# Shaping an antibody interface on a DUF3107 protein

The starting design is an antibody Fv modelled against a DUF3107 domain-containing protein from Actinomycetota. It sits over a target helix and the loop that follows it, with the heavy chain supplying most of the contact.

Target sequence: MDIRIGVSHATREISLEMPDDDKSISKTKSAVEAALAGESAILWLTDKRGKETAIPSAKIAFVEFGAPNGDRKMGFGS

Starting design: VH: QVQLVQSGAEVKKPGASVKVSCKASGYTFSRHRINWMRQAPGQGLEWMGWISPLLGKTKYADKFQGRVTFTLDTSISTAYMELSRLRSDDTAVYYCARIDRASFGFAYWGQGTLVTVSS VL: DVVMTQSPLSLPVTLGQPASISCRSSQSLVDKDGNTRLHWYLQKPGQSPQLLIYKASNRASGVPDRFSGSGSGTDFTLKISRVEAEDVGVYYCMQDIQSPYTFGQGTKLEIK

Here is the predicted structure of the unmutated complex.
């Protein structure tokens, strides 16, 4: 599952390729939602290759989840 | 620029239900929970719960569990709070609110909706 | 549930004089990230609440610097260095460290 994260005061979006199984998708959406709601101060995401990204929740401008059909190539090239 | 506009005042009889709307503008509706609070006349504020457009999930304060339902119409950026089996002590001003993520405080409030429950 | 206790509940103040409002929580409001999850709101007559202070000591946007918050753990104070007529209303402390989010009883500030 591709996600794109807008960060305050950054000129580029962060693009991550997250695990695609139903449990991982649910965990990712729950972590993002909790960060946007202020329940966690830092959003930690682990992509499908095991790379960890940490983003201060107060700096998140937006999060976009990949297209419903799941084959949106432009999500990787941002 | 973030704005929450609520539906108008309502008068209900005991045992009825009420549905209050909260129309959001000035931000991406799916990115933020809508919280609901109420305030009985001359009383303090009471948190009722939230709805997450992103997750399609709700959290209700235990006091309201089984009587309150939060719903959404995302096509018009609107949240709804429905309270059933109304009693006279449900008379209150009902507010929707959204956090500001820089502060995580409730920086944005609707104007409030007075619901009066009387026989 | 976290109980929030304010004092005083009624606060008559002479214009230009300082005011102080106390808030105590039944448990620590410091979260796992070190943030103090205590906020202050002012509800002016006939209005919705407005955020004054977040995370114990930070002024919200547009709040005059005569408002200050302090405290740690379970004991918190809101101070107004010089009360103005526009400060009339009810002041609430609120915690969001855990559900249900809870408010203090309110402190009604009036000009005497």
């Amino acid at each position: 599952m591709d996600i794109r994260i807008g960060v305050s005061h950054a000129t580029r979006e962060i693009s991550l390729e997250m695990p695609d199984d139903d449990k991982s998708i649910s965990k990712t959406k729950s972590a993002v939602e909790a960060a946007l709601a202020g329940e966690s101060a830092i959003l930690w995401l682990t992509d499908k290759r095991g790379k960890e990204t940490a983003i201060p929740s107060a700096k998140i401008a937006f999060v976009e989840f990949g297209a419903p059909n799941g084959d949106r190539k432009m999500g990787f090239g941002s | 620029q973030v704005q929450l506009v609520q539906s108008g005042a309502e008068v209900k009889k005991p045992g009825a239900s009420v549905k209050v709307s909260c129309k959001a503008s000035g931000y991406t509706f799916s990115r933020h929970r809508i919280n609901w609070m109420r305030q009985a006349p001359g009383q303090g504020l009471e948190w009722m719960g939230w709805i997450s457009p992103l997750l399609g999930k709700t959290k209700y304060a235990d006091k309201f569990q089984g009587r309150v339902t939060f719903t959404l119409d995302t096509s018009i950026s609107t949240a709804y709070m429905e309270l059933s089996r109304l009693r006279s002590d449900d008379t209150a001003v009902y507010y929707c609110a959204r956090i500001d993520r820089a502060s995580f405080g409730f920086a944005y409030w609707g104007q409030g909706t007075l619901v009066t429950v009387s026989s | 549930d976290v109980v929030m206790t304010q004092s005083p509940l009624s606060l008559p103040v002479t214009l230009g004089q300082p005011a102080s409002i106390s808030c105590r929580s039944s448990q620590s409001l410091v979260d796992k990230d070190g943030n103090t999850r205590l906020h202050w709101y002012l509800q002016k007559p006939g209005q919705s609440p407005q955020l004054l202070i977040y995370k114990a000591s930070n002024r919200a946007s547009g709040v005059p610097d005569r408002f200050s918050g302090s405290g740690s753990g379970t004991d918190f104070t809101l101070k107004i260095s010089r009360v103005e007529a526009e400060d009339v209303g009810v002041y609430y402390c609120m915690q969001d460290i855990q559900s249900p989010y809870t408010f203090g009883q309110g402190t009604k500030l009036e000009i005497k």

Every structure and outcome here is computed rather than measured, with each effect judged by comparing predicted complexes. Residues are numbered sequentially along each chain, without an antibody numbering scheme.

Heavy-chain Arg33, in CDR-H1, forms salt bridges with target Glu33 and Glu39. From CDR-H2, heavy-chain Ser52, Leu54 and Leu55 gather around the same Glu33. In CDR-H3, heavy-chain Ile99 rests on target Ala37, Arg101 reaches target Leu36 and Ile60, and Phe104 covers target Gly38, Ser57 and Ala58. Light-chain Asp33 and Arg37 hydrogen-bond to the backbone of the target loop. This is the initial working design, and a mutation is carried forward only when its trial improves the prediction.

## CDR-H2 against the helix

Trial 1 puts threonine in place of heavy-chain Ser30 and phenylalanine in place of heavy-chain Leu54, and predicted affinity falls. Neither residue at position 30 keeps a steady hold on the target, while phenylalanine touches target Glu33 and Phe65 just as leucine does. Some packing is even added elsewhere, so the contacts do not explain the decline.

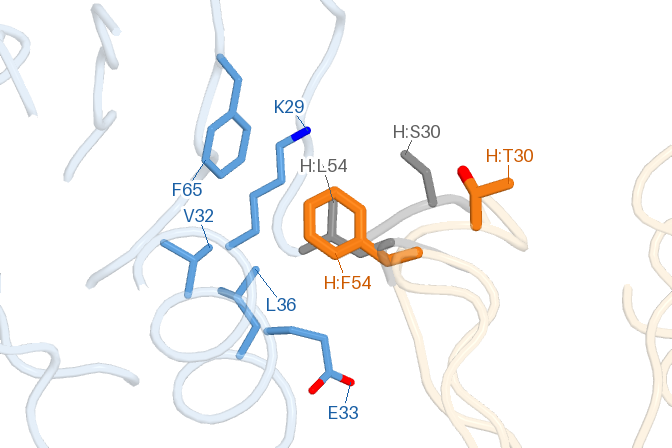
Phenylalanine in place of heavy-chain Leu54 and threonine in place of Ser30, with old side chains gray, new ones orange, and target residues including Glu33 and Phe65 blue. The close-ups each come from a single predicted structure, whose polar contacts are dashed; some don't hold up in repeat predictions, and the text doesn't count them.

## CDR-H3 and CDR-H1 around the end of the helix

In trial 2, tryptophan in place of heavy-chain Arg101 is predicted to be severely damaging. Arginine lies against target Leu36 and Ile60 and hydrogen-bonds to the Ile60 backbone. With tryptophan, the antibody cannot be placed reliably on the target. A rigid double ring may be unable to reach that backbone as a flexible side chain does.

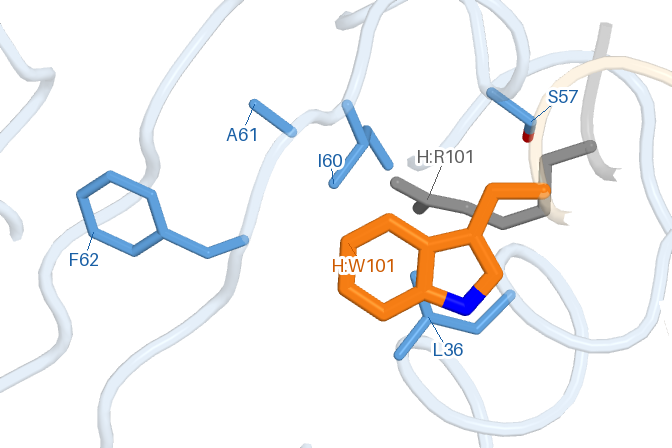
Tryptophan in place of heavy-chain Arg101, with target Leu36, Ser57 and Ile60.

Serine in place of heavy-chain Ile99, in trial 3, makes the modelled interaction much weaker. Isoleucine offers a nonpolar surface to target Ala37, which a small polar serine probably cannot supply. The variant's position is too uncertain for its contacts to be read.

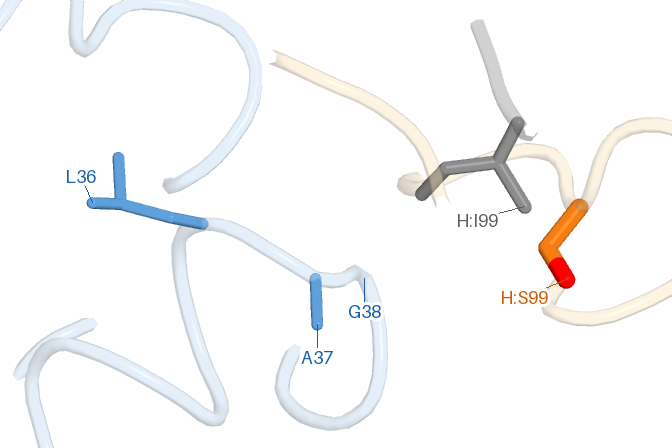
Serine in place of heavy-chain Ile99, with target Leu36, Ala37 and Gly38.

Trial 4 combines methionine in place of heavy-chain Ile99 with isoleucine in place of heavy-chain Phe104, and predicted binding is greatly reduced. The original pair covers target Ala37, Gly38, Ser57 and Ala58, whereas the new pair yields no dependable complex. Both replacements are hydrophobic, which suggests that shape matters too, although neither can be blamed individually.

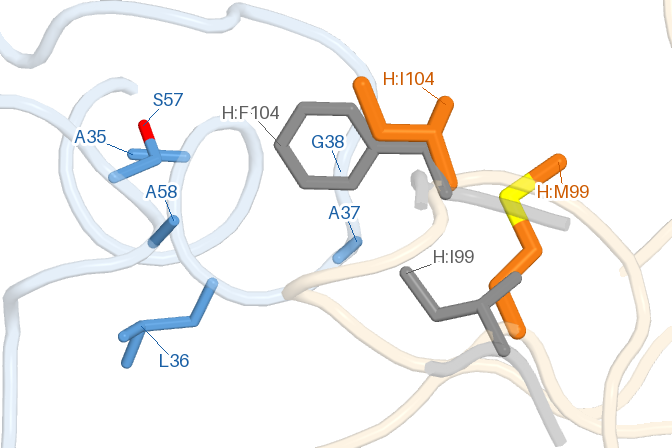
Methionine in place of heavy-chain Ile99 and isoleucine in place of Phe104, with target Ala37, Gly38, Ser57 and Ala58.

With phenylalanine in place of heavy-chain Arg33 in trial 5, predicted affinity falls steeply. Arginine pairs its positive charge with target Glu33 and Glu39 and also leans on Ala37. A neutral ring cannot form those salt bridges, a likely reason why no convincing binding arrangement emerges.

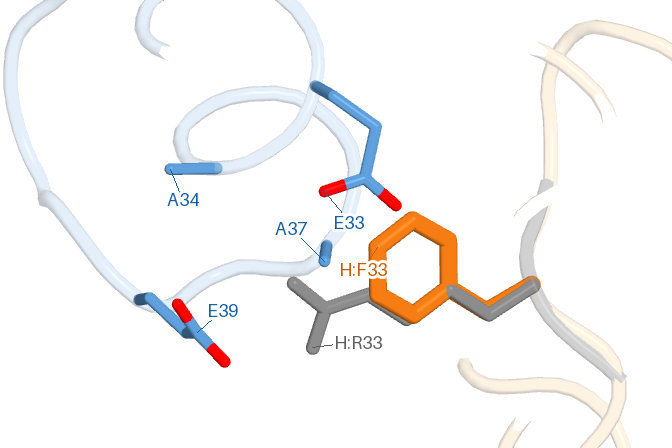
Phenylalanine in place of heavy-chain Arg33, overlaid on the earlier design's pose, with target Glu33, Ala37 and Glu39.

Trial 6 introduces phenylalanine in place of heavy-chain Ile99 and serine in place of heavy-chain Phe104, and the modelled interaction gets far weaker. How this variant docks is unclear. The ring might crowd target Ala37, or serine might leave the surface around target Gly38 uncovered.

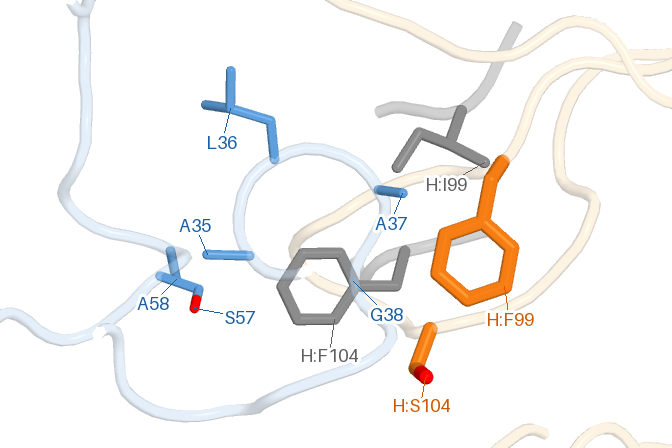
Phenylalanine in place of heavy-chain Ile99 and serine in place of Phe104, with target Ala37, Gly38, Ser57 and Ala58.

In trial 7, serine in place of heavy-chain Arg33 gives much lower predicted affinity. Again there is no trustworthy placement. Since a small polar residue fares like a large aromatic one, the missing salt bridges to target Glu33 and Glu39 are a plausible common cause.

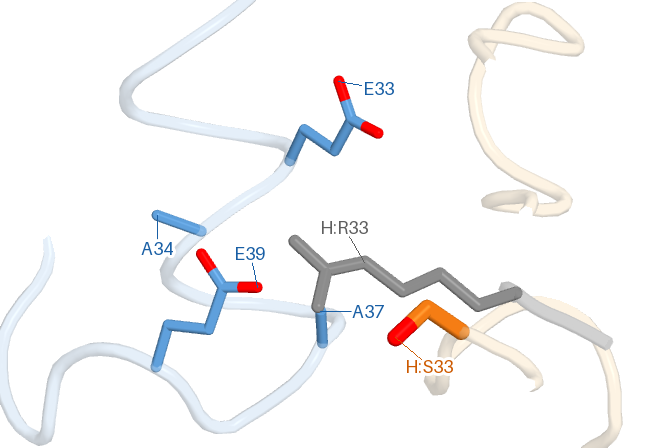
Serine in place of heavy-chain Arg33, with target Glu33, Ala37 and Glu39.

Trial 8 puts leucine in place of both heavy-chain Arg31 and heavy-chain Phe104, and predicted binding is improved. Arg31 only grazes target Leu36, Phe62 and Val63, whereas Leu31 settles against Leu36, a sensible match for a hydrophobic patch. Leu104 keeps target Gly38 but gives up Ser57 and Ala58, and heavy-chain Ser52 loses its packing against target Glu33. The new nonpolar contact may explain the gain, but the trial cannot separate the mutations. Both enter the working design.

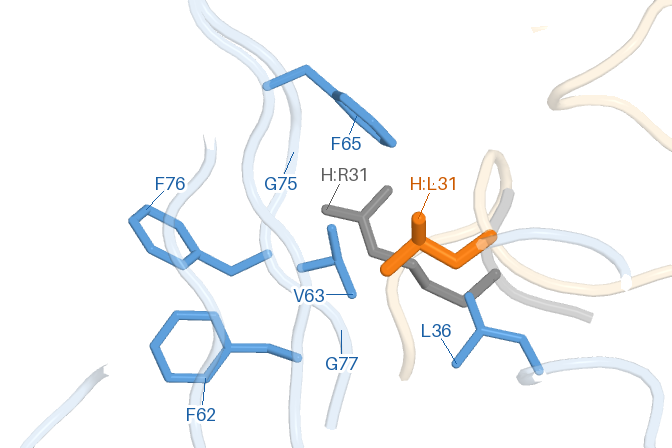
Leucine in place of heavy-chain Arg31, with target Leu36, Phe62, Val63 and Phe65.

Leucine in place of heavy-chain Ile99 and lysine in place of heavy-chain Arg101, in trial 9, leave predicted binding essentially unchanged. Leucine still meets target Ala37. In the working design, arginine touches target Leu36 and bonds to the backbone of Ile60 and Ala61, while lysine bonds to and rests on Ile60 alone. Heavy-chain Leu31 gains target Val63 as heavy-chain Leu104 loses target Gly38. These conservative exchanges appear to balance, and neither is kept.

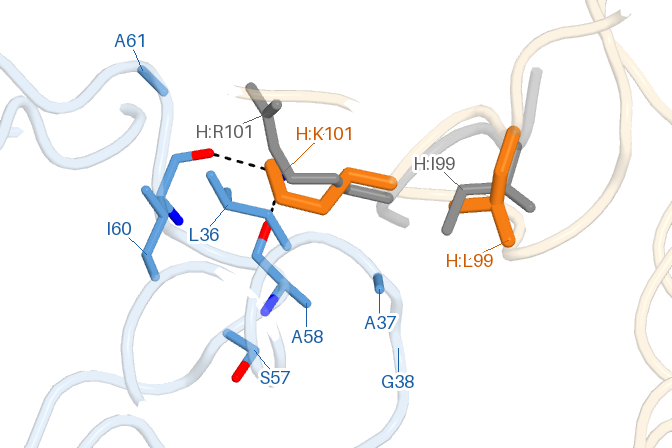
Leucine in place of heavy-chain Ile99 and lysine in place of Arg101, with target Leu36, Ala37, Ile60 and Ala61.

## Contacts with the target backbone

Trial 10 tests threonine in place of light-chain Arg37, and predicted affinity is lower. Arginine hydrogen-bonds to the backbone of target Gly38, but threonine, presumably too short, makes no lasting contact. The bond from light-chain Asp33 to the target Ala41 backbone also disappears, suggesting that the arginine steadies CDR-L1 against this loop.

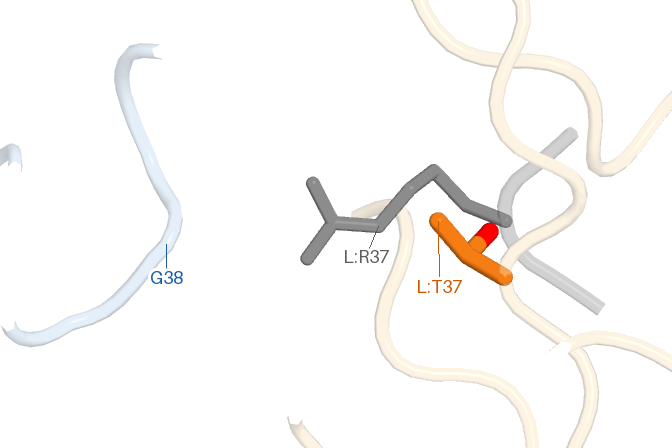
Threonine in place of light-chain Arg37, with target Gly38.

With threonine in place of heavy-chain Arg101 in trial 11, predicted affinity rises. Threonine keeps the packing against target Leu36 and bonds to that residue's backbone, replacing arginine's bonds to Ile60 and Ala61. Heavy-chain Leu31 now reaches target Val63, and heavy-chain His32 meets target Leu36. A compact polar side chain may let CDR-H1 sit closer. Thr101 is carried forward.

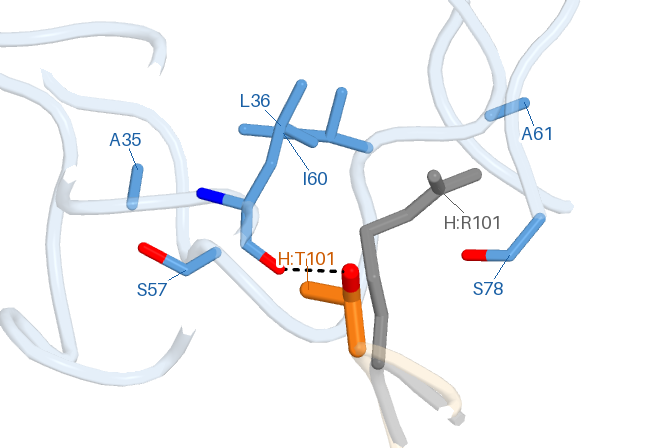
Threonine in place of heavy-chain Arg101, with target Leu36, Ile60 and Ala61.

## The helix face beneath CDR-H2

Trial 12 takes phenylalanine in place of heavy-chain Leu54 on its own, and the modelled interaction gets much weaker. The ring retains leucine's contacts with target Lys29, Glu33 and Phe65 and adds Val32, so lost contact is not the explanation. It may fit awkwardly between helix and strand, which would also agree with trial 1. Touching more of the target need not mean fitting it better.

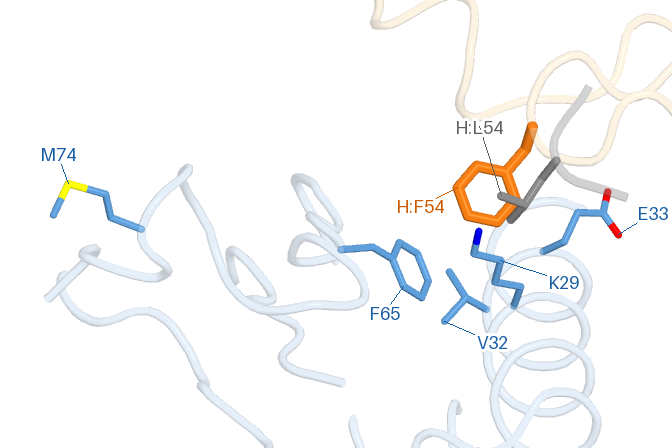
Phenylalanine in place of heavy-chain Leu54, with target Lys29, Val32, Glu33 and Phe65.

In trial 13, tyrosine in place of heavy-chain Ser52 together with glutamate in place of heavy-chain Asp100 is predicted to be highly damaging. Serine hydrogen-bonds to target Glu33, while the aspartate has no consistent target partner. The variant finds no reliable orientation. Tyrosine may be too bulky beside the helix, though glutamate could also disturb the shape of CDR-H3.

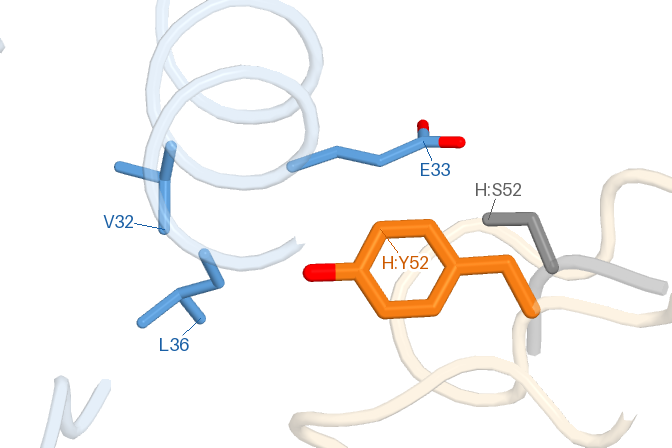
Tyrosine in place of heavy-chain Ser52, with target Val32, Glu33 and Leu36.

## CDR-H3 between target Leu36 and Ile60

Asparagine in place of heavy-chain Thr101, in trial 14, makes the modelled interaction stronger. It stays against target Leu36 but trades threonine's backbone bond there for bonds to the backbone of target Ser57 and Ile60. Its amide can both donate and accept hydrogen bonds, which probably suits this stretch of main chain. Although heavy-chain Ile99 loosens from target Ala37, Asn101 joins the working design.

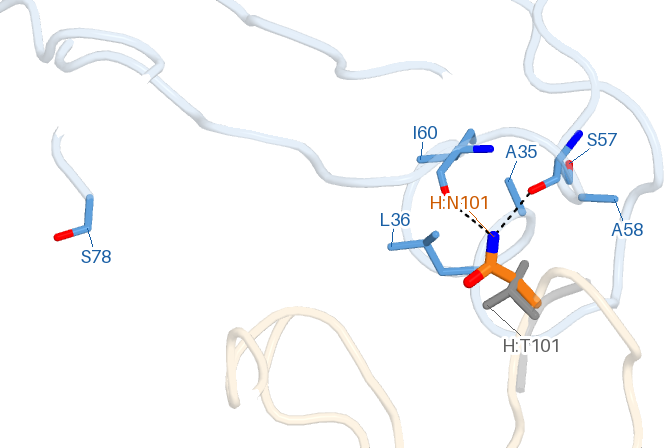
Asparagine in place of heavy-chain Thr101, with target Leu36, Ser57 and Ile60.

Trial 15 pairs leucine in place of heavy-chain Ile99 with glycine in place of heavy-chain Asn101, and predicted affinity falls sharply. Leucine restores packing against target Ala37, but glycine merely brushes target Ala58, lacking asparagine's backbone bonds and Leu36 contact. Heavy-chain Leu55 also loses target Ser30. Because Leu99 is tolerated in trial 9, glycine is the likelier cause, though it is not tested alone.

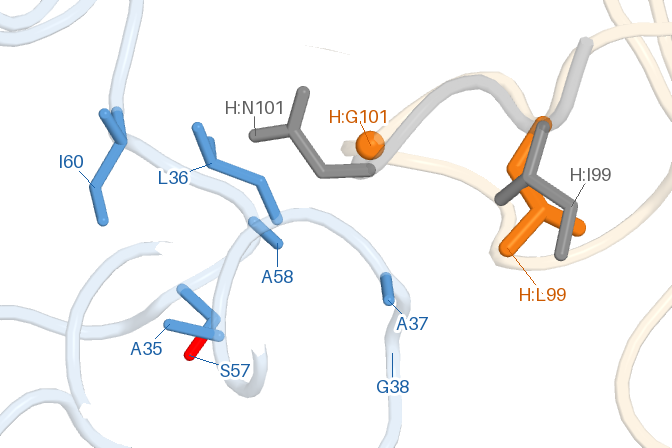
Leucine in place of heavy-chain Ile99 and glycine in place of Asn101, with target Leu36, Ala37, Ser57, Ala58 and Ile60.

## The partners of target Glu33

In trial 16, lysine in place of heavy-chain Arg33 greatly reduces predicted binding. The salt bridges to target Glu33 and Glu39 survive, but this position loses its contact with target Ala37, which heavy-chain Ile99 picks up. Positive charge alone therefore seems insufficient. Arginine's broad, flat guanidinium group may span the glutamates with better geometry.

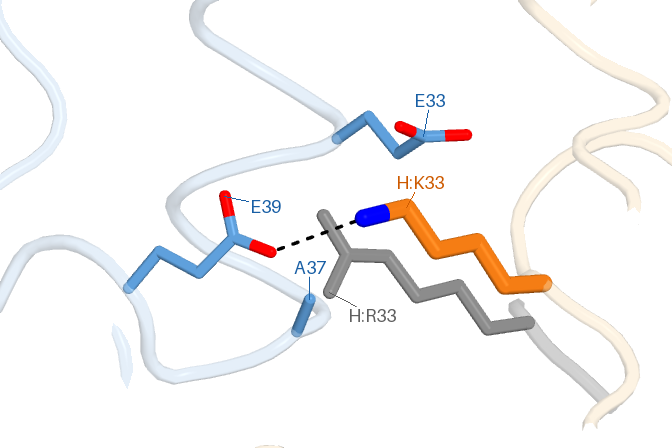
Lysine in place of heavy-chain Arg33, with target Glu33, Ala37 and Glu39.

Trial 17 puts arginine in place of heavy-chain Ser52, and predicted affinity is far lower. A salt bridge replaces serine's hydrogen bond to target Glu33, and heavy-chain Leu31 and Ile99 gain packing. However, heavy-chain Leu54 loses target Phe65, and heavy-chain Leu55 loses target Lys29 and Glu33. The long side chain probably pushes CDR-H2 away from the target, costing more than the charge pair returns.

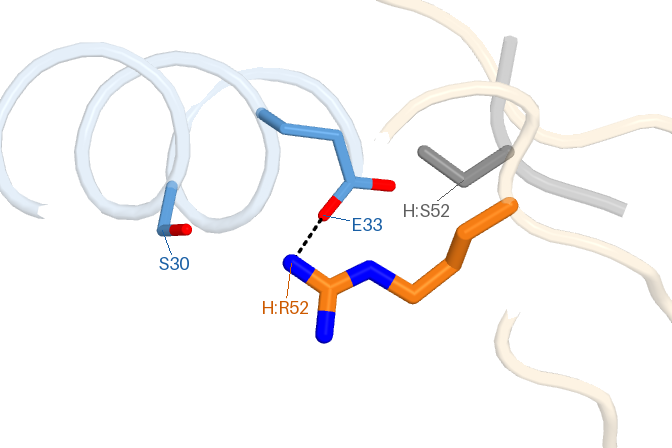
Arginine in place of heavy-chain Ser52, with target Ser30 and Glu33.

## The interface as a whole

The best design overall is the one from trial 14, with predicted binding greatly improved over the start. Its heavy chain carries leucine in place of Arg31, asparagine in place of Arg101 and leucine in place of Phe104, and its light chain is unchanged.

Final design: VH: QVQLVQSGAEVKKPGASVKVSCKASGYTFSLHRINWMRQAPGQGLEWMGWISPLLGKTKYADKFQGRVTFTLDTSISTAYMELSRLRSDDTAVYYCARIDNASLGFAYWGQGTLVTVSS VL: DVVMTQSPLSLPVTLGQPASISCRSSQSLVDKDGNTRLHWYLQKPGQSPQLLIYKASNRASGVPDRFSGSGSGTDFTLKISRVEAEDVGVYYCMQDIQSPYTFGQGTKLEIK

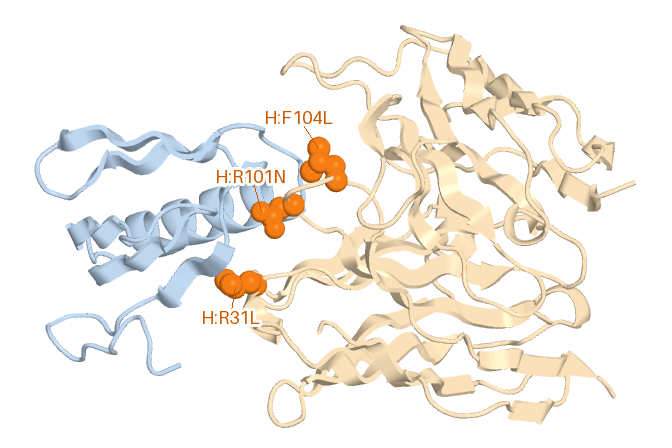
The final complex, with the target pale blue, the binder pale orange and the side chains that differ from the start as orange spheres.

The predictions favor arginine at heavy-chain position 33 to bridge target Glu33 and Glu39, with a small hydrogen-bonding serine at heavy-chain 52. Around these, they favor aliphatic heavy-chain residues: leucines at 54 and 55 along the helix, isoleucine or possibly leucine at 99, and the jointly introduced leucines at 31, on target Leu36 and Val63, and at 104, on target Gly38. The target backbone is best met by a compact polar residue at heavy-chain 101, preferably asparagine, and by the long reach of light-chain Arg37.

They argue against replacing heavy-chain Arg33 even with lysine, or shortening light-chain Arg37 to threonine. Elsewhere on the heavy chain, they disfavor serine at 99, aromatic rings at 54 or 101, and bulk at 52, even when the larger side chain offers a new contact.